Student: The target is a GAF domain-containing protein from Sphingomonas, possibly just one domain of it, and the binder is a 66-residue minibinder.

Target sequence: MSPSVETVRQRAVDRSGVLGGRGSGDLQRIVERAAKIFQTPLAAISIIDHQRQWFAAGVGLGGSETPRSVSFCAHAIHRPGEPLVVEDARQDPRFSNNPLVTSDPGVRFYAGVPLVDRMGYALGALCVVDMTPRERPENLIELTMLGHEAEGALRR

Starting design: RRRIEVDKDVLKHLSDEERRRVYSRLRRYKKLFERAGLSREERIFIVLSVLFGVEKEDGKYYIYPN

A model of the two together, with the target as the first chain:
């Protein structure tokens, strides 16, 4: 009867144009800036598209997508307006058994901000990732700002 | 590469376009900065970092616009 929350969210992804390349050059520039500011080996703008995490932009990634089931960003999209920060993924029950943590690449630190459309639907997240644990960064305001820049690039 | 030191006069050394981009972000993120309790100098530094990237060299900070 009523569409599920996920069905409505997926329609927002489809309407965004991101899967067709909207904003792509700006998104890559933003991700590269995030990796530089946070000095992380990995950074991404990920889109949660059906049952996959698709990378609209990235630094240090081995491929263009993963299953949604291993995505940290799939958790971030449930908390619009707040960063998701994981200081050591081995100590977090949401992620301690995640293959990206227990095997290659050995994720430890994650910080991500959800990216929302004009209606407030979360499309994915901008994130930085490290294989070494980190305390919560003092410079999360920059990640929030870069997330807003990415949202702006998608709204053109 | 064109290099500009990030000091109290950094905005004077930007092109008109670069300066407009900085002011645009200072206005756009005003409430975010206010909630974080940031000084104007801190806000400018953060905006420069987001827009251009900031490099630390010999104890000083620089931007390389473009």
């Amino acid at each position: 009867m009523s569409p599920s929350v996920e069905t409505v969210r997926q329609r927002a992804v489809d309407r965004s144009g991101v899967l067709g390349g909207r904003g792509s050059g700006d998104l890559q520039r933003i991700v590269e800036r995030a990796a530089k500011i946070f000095q992380t080996p990995l950074a991404a703008i990920s889109i949660i598209d059906h049952q996959r995490q698709w990378f609209a932009a990235g630094v240090g990634l081995g491929g263009s997508e993963t299953p949604r089931s291993v995505s940290f960003c799939a958790h971030a999209i449930h908390r619009p307006g707040e960063p998701l920060v994981v200081e050591d993924a081995r100590q977090d029950p949401r992620f301690s058994n995640n293959p990206l943590v227990t095997s290659d690449p050995g994720v430890r630190f994650y910080a991500g901000v959800p990216l929302v459309d004009r209606m407030g639907y979360a499309l994915g997240a901008l994130c930085v990732v490290d294989m070494t644990p980190r305390e919560r960064p003092e410079n999360l305001i920059e990640l929030t700002m870069l997330g807003h820049e990415a949202e702006g690039a998608l709204r053109r | 590469r064109r290099r500009i030191e990030v000091d109290k006069d950094v905005l004077k050394h930007l092109s008109d376009e670069e300066r407009r981009r900085v002011y645009s972000r200072l206005r756009r993120y005003k409430k975010l900065f206010e909630r974080a309790g940031l000084s104007r100098e801190e806000r400018i530094f953060i905006v420069l970092s987001v827009l251009f990237g900031v490099e630390k060299e010999d104890g000083k900070y620089y931007i390389y616009p473009n």

How does this design sit on the target?

Tutor: All the structures and binding effects here are computed predictions, not measurements. Two binder helices lie against a helical surface of the target. On binder helix 1, R25 forms a salt bridge with target E149, while Y29 hydrogen-bonds to that glutamate and rests against target M145 and H148. Binder L32 meets target I141 and T144, and binder F33 covers target I141 and M145.

On binder helix 2, I46 lies against target I141, E142 and M145, and V50 against target E142, M145 and L146. Binder F52 makes a backbone hydrogen bond to target R33, and E55, on the binder's first strand, pairs with target K36.

Student: What does R28→I do, in the binder's first helix?

Tutor: It gives a poorer predicted binder than the starting design. The arginine only grazes target H148 and E149, and isoleucine finds no lasting partner, although binder Y29 gains a hydrogen bond to the backbone of target M145. A positive charge near the glutamate may help even without close contact.

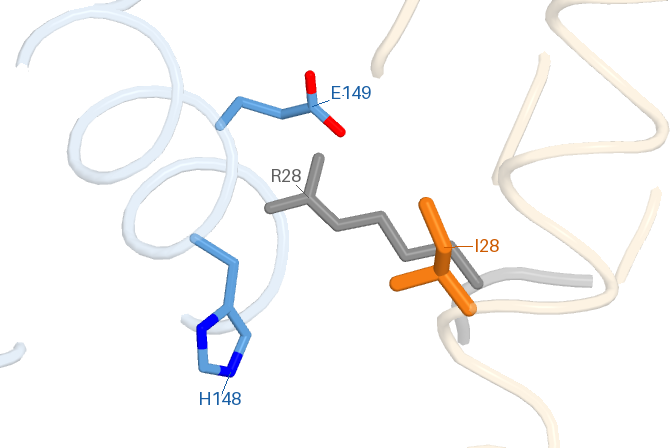
R28→I near target H148 and E149, with the old side chain gray, the new one orange and target residues blue. These views use one predicted model apiece and draw its polar contacts as dashes; a bond that most other predictions lack is treated as absent in the text.

Student: And V47→Q, in helix 2?

Tutor: Predicted binding is much weaker. Valine lightly touches target M145, whereas the glutamine candidate cannot be placed reliably on the target. A polar amide is probably a poor neighbor for that nonpolar methionine.

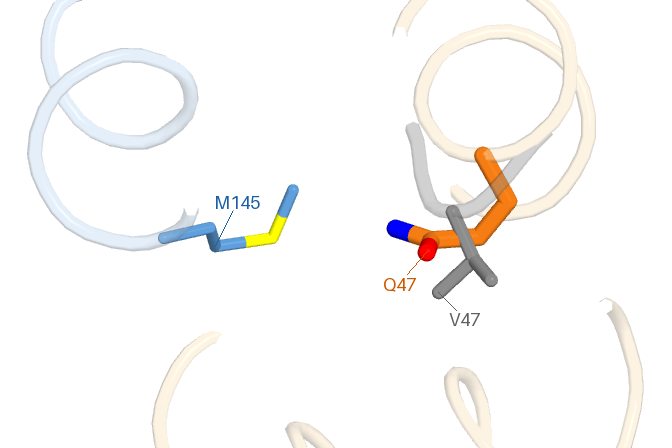
V47→Q beside target M145.

Student: What about Y29→L, back in helix 1?

Tutor: That is a large predicted loss. Tyrosine offers a ring to target M145 and H148 and a hydrogen bond to target E149. Leucine has neither ring nor hydroxyl, which may be why no convincing bound arrangement emerges.

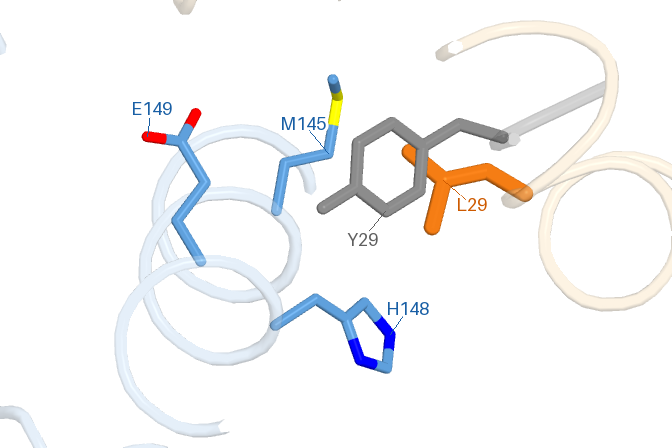
Y29→L with target M145, H148 and E149.

Student: One turn along, how does F33→K fare?

Tutor: It is a far poorer predicted binder. Phenylalanine covers target I141 and M145, while with lysine the binder's placement is uncertain. The likely cost is putting a charge against two hydrophobic side chains.

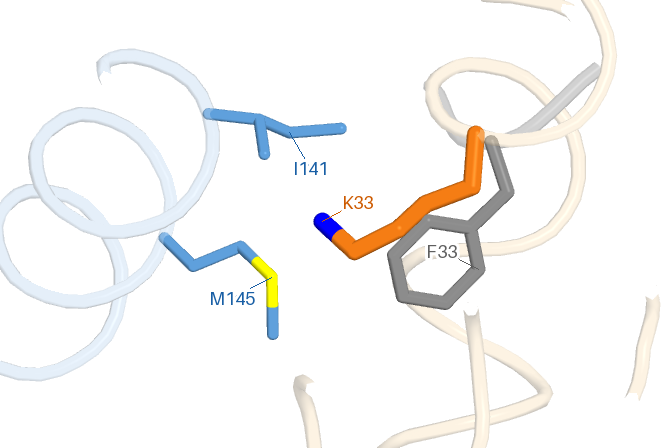
F33→K laid onto the earlier design's pose, with target I141 and M145.

Student: What happens with F52→W in helix 2?

Tutor: Predicted binding becomes much weaker. The backbone hydrogen bond to target R33 gives way to a glancing contact, and binder V50 loses its packing against target E142. The bigger ring may keep this end of the helix from settling.

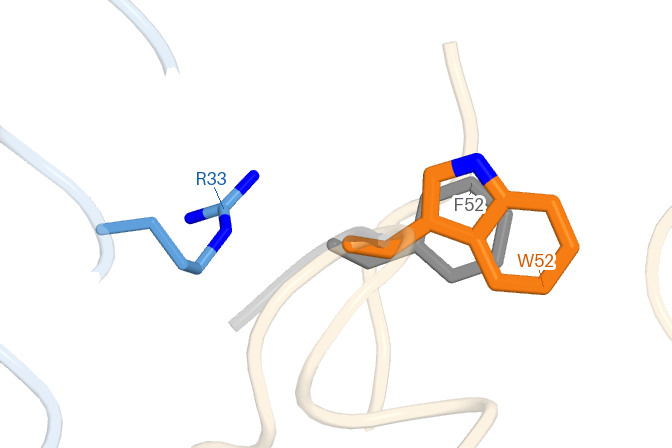
F52→W beside target R33.

Student: And L38→K, in the loop between the helices?

Tutor: A large predicted gain makes this candidate the current lead. The contacts do not explain it: both side chains merely brush target I141, and binder F52 loses its backbone hydrogen bond to target R33.

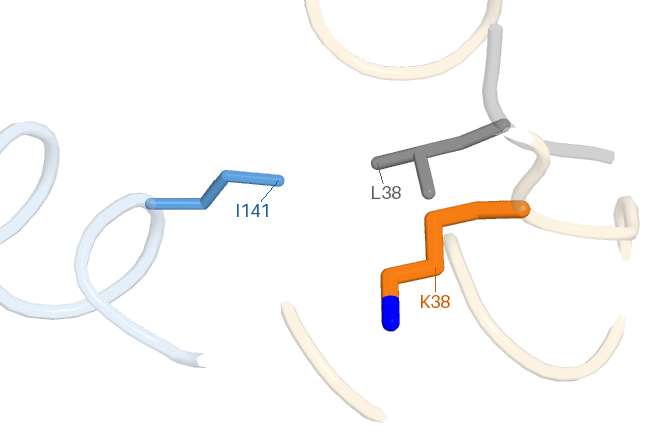
L38→K near target I141.

Student: With K38 carried forward, what does V47→I do?

Tutor: Predicted binding is stronger, so I47 joins K38 in the current lead. Valine scarcely reaches target M145, but isoleucine nestles against it. One extra carbon seems to close a small gap while keeping the position nonpolar.

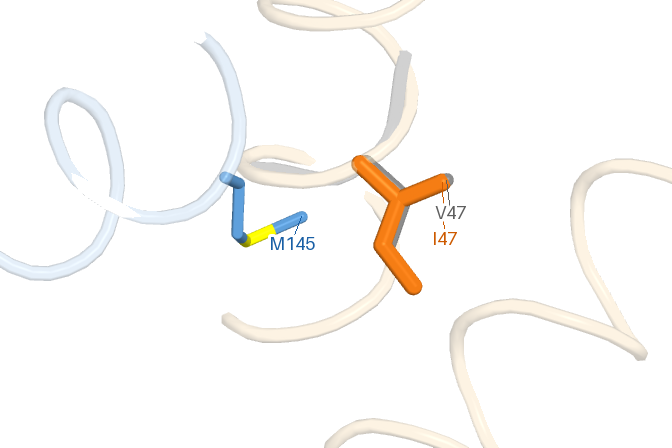
V47→I beside target M145.

Student: How about S49→H, on the same helix?

Tutor: This candidate is a poorer predicted binder than the current lead. Serine skims target R33, I37 and E142, while histidine presses against I37. An added contact need not help, and the ring may be awkwardly large here.

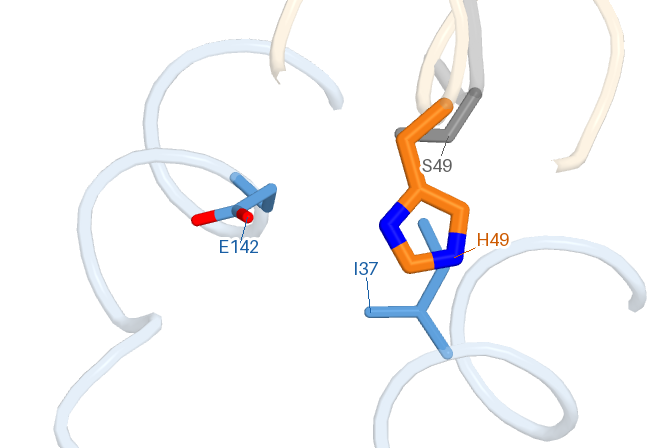
S49→H with target I37 and E142.

Student: What comes of L51→E, also in helix 2?

Tutor: It brings a predicted loss. The backbone hydrogen bond to target R33 survives, but the new carboxylate lies close to target E149, suggesting repulsion. The current lead's hydrogen bonds from binder R28 and Y29 to target H148 also go, along with R28's packing there.

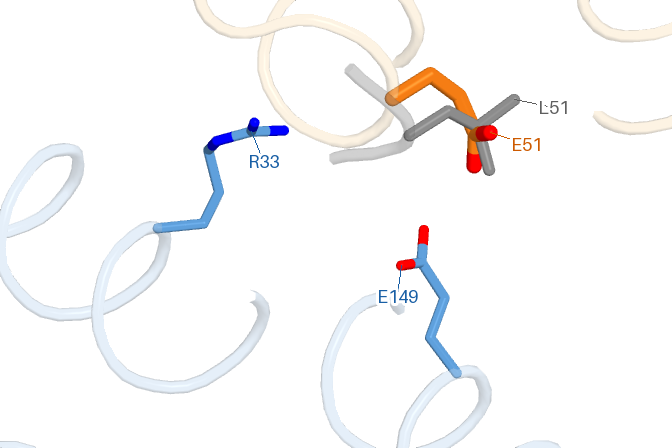
L51→E with target R33 and E149.

Student: Returning to binder position 47, what about I47→F?

Tutor: Predicted binding is far weaker. Isoleucine fits against target M145, but phenylalanine leaves the binder without a dependable placement. Taken with glutamine and valine, this suggests a space that suits a medium-sized aliphatic side chain.

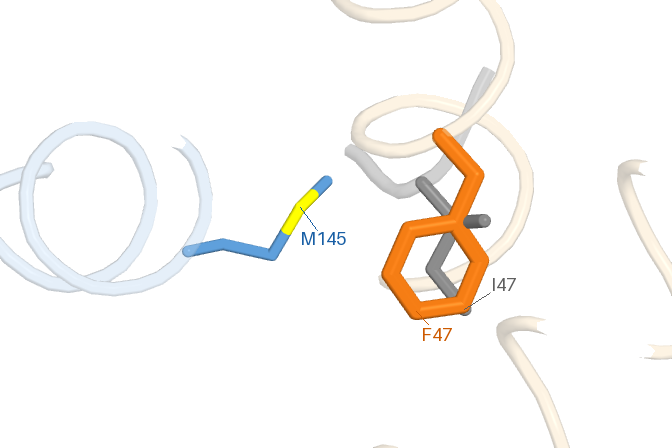
I47→F beside target M145.

Student: And next door, I46→H?

Tutor: It is a better predicted binder and becomes the current lead, keeping K38 and I47. In the preceding lead, isoleucine contacts target E142 and M145. Histidine keeps both, reaches target I141 and hydrogen-bonds to E142, so its polar ring plausibly suits this boundary between oily and acidic surface.

Helix 1 adjusts too. Binder Y29 trades its hydrogen bond to target H148 for bonds to E149 and the M145 backbone, binder L32 meets target T144, and binder R28 lets go of target H148.

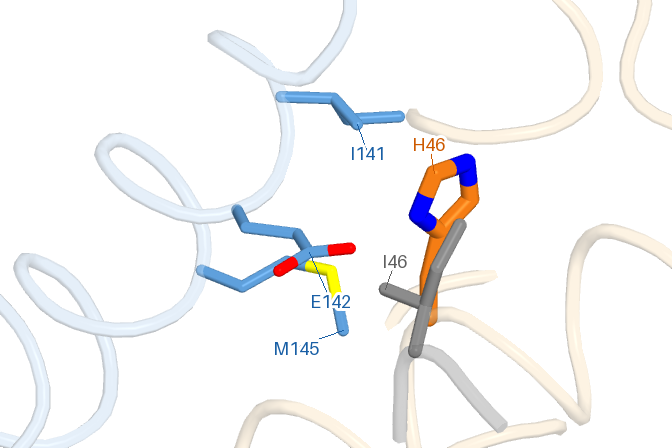
I46→H with target I141, E142 and M145.

Student: On that background, what does S49→N do?

Tutor: Predicted binding is essentially unchanged, so serine stays. In the current lead it already hydrogen-bonds to target E142. Asparagine does the same and adds packing against target I37 and E142, to no evident benefit. Either small polar residue appears adequate.

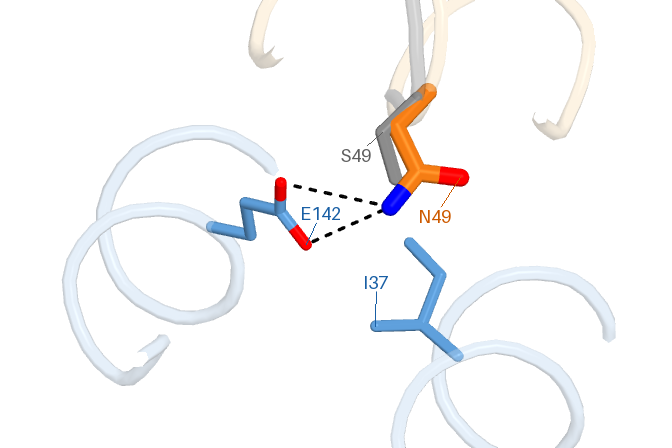
S49→N with target I37 and E142.

Student: How does F33→K behave in the current lead?

Tutor: It is again a large predicted loss. Without the ring against target I141 and M145, no reliable complex is predicted. The accumulated mutations apparently cannot make up for that hydrophobic contact.

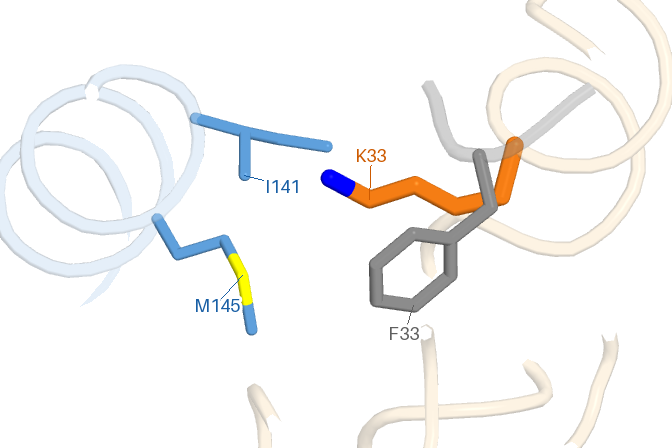
F33→K superimposed on the earlier design's pose, with target I141 and M145.

Student: What about its neighbor, L32→Y?

Tutor: That candidate is a much poorer predicted binder. Leucine touches target I141 and T144, but tyrosine keeps only I141. Binder F33 comes off target I141, and binder Y29 loses its hydrogen bonds to target E149 and the M145 backbone. New contacts, from binder R28 and Y29 to target H148 and from binder I47 to target M145, do not compensate. The larger ring probably disturbs how helix 1 sits.

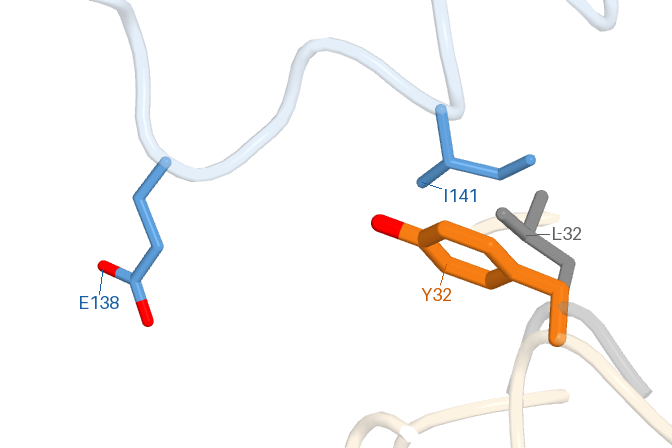
L32→Y with target E138 and I141, the old binder laid onto the new pose.

Student: And Y29→L on this background?

Tutor: Predicted binding is much weaker here too. Tyrosine lies against target M145 and H148 and hydrogen-bonds to E149 and the M145 backbone, whereas leucine holds no consistent contact. The binder shifts, and its F52 loses the backbone bond to target R33, which the current lead has regained. Tyrosine seems to help fix the binder's position.

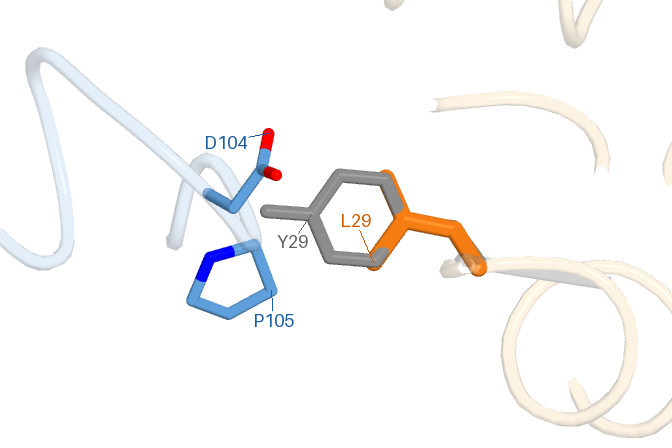
Y29→L with target D104 and P105, the old binder laid onto the new pose.

Student: What does R25→L do, one turn earlier?

Tutor: The result is a predicted loss. Arginine's salt bridge with target E149 dwindles to a faint touch from leucine, and binder H46 stops packing against target M145. Losing the charge pair is the likely cause.

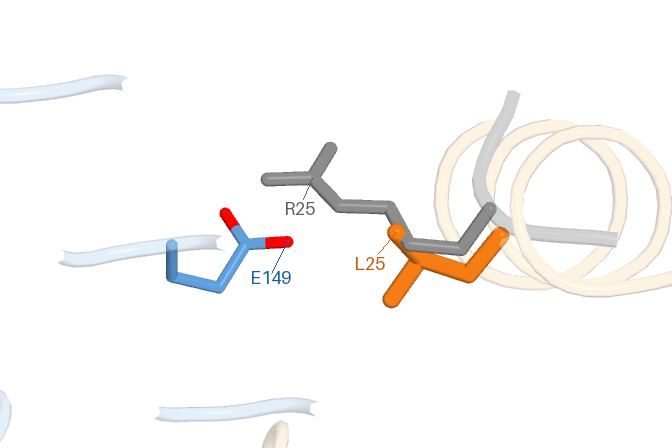
R25→L beside target E149.

Student: And a polar replacement, R25→T?

Tutor: It is also a poorer predicted binder than the current lead. Threonine gives up the salt bridge and only brushes target M145. Binder H46 loses its packing on that methionine, and binder F52 its bond to target R33. Both replacements point to a need for arginine's charge and reach.

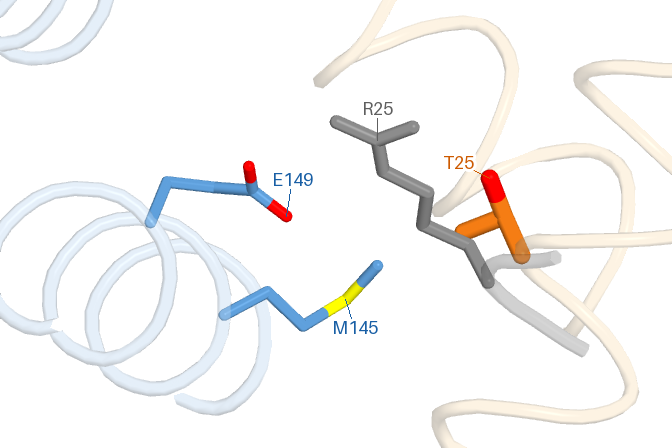
R25→T with target M145 and E149.

Student: How does F52→L fare in helix 2?

Tutor: Predicted binding is about the same, and phenylalanine stays. Leucine preserves the backbone hydrogen bond to target R33. Such a bond needs no particular side chain, though tryptophan's result suggests a size limit.

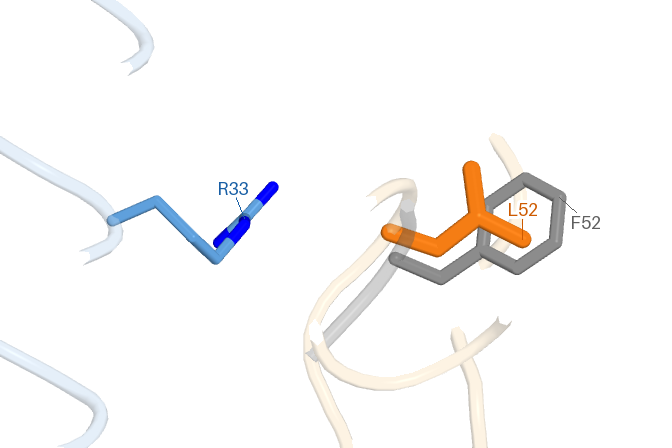
F52→L beside target R33.

Student: Which design comes out best overall?

Tutor: The one carrying L38→K + I46→H + V47→I. It is a far better predicted binder than the starting design, and its interface is modelled with confidence.

Final design: RRRIEVDKDVLKHLSDEERRRVYSRLRRYKKLFERAGKSREERIFHILSVLFGVEKEDGKYYIYPN

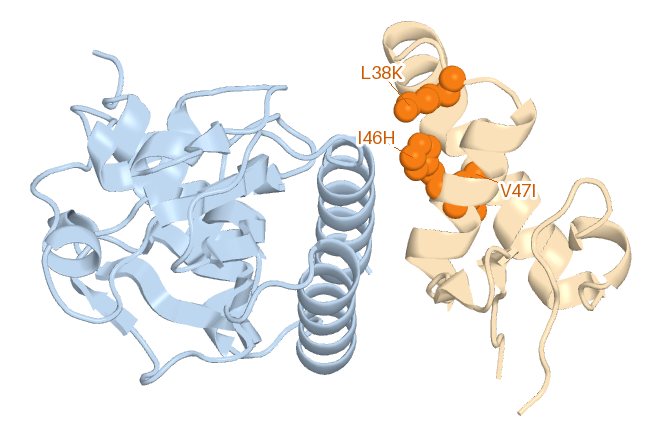
The final complex, with the target pale blue, the binder pale orange and the side chains changed by L38→K + I46→H + V47→I as orange spheres.

Student: So what does this target want from a binder?

Tutor: The predictions favor hydrophobic cover over target I141 and M145, with polar partners for the flanking glutamates. On binder helix 1, that means leucine at 32, phenylalanine at 33, tyrosine at 29 for both packing and hydrogen bonding, and arginine at 25 to pair with target E149.

On binder helix 2, they favor histidine at 46 and a small polar residue at 49, both bonding to target E142, and isoleucine at 47, although its packing on target M145 does not persist in the final model. Binder V50, never varied, covers target E142, M145 and L146, while phenylalanine or leucine at 52 supports the backbone bond to target R33. In the binder's loop, lysine is favored at 38 and ends up against target I141, though its benefit remains unexplained.

The predictions disfavor removing the binder's arginine at 25 or 28 or its tyrosine at 29, and placing lysine at 33, glutamine at 47 or glutamate at 51. They also count against added bulk from tyrosine at 32, phenylalanine at 47, histidine at 49 or tryptophan at 52.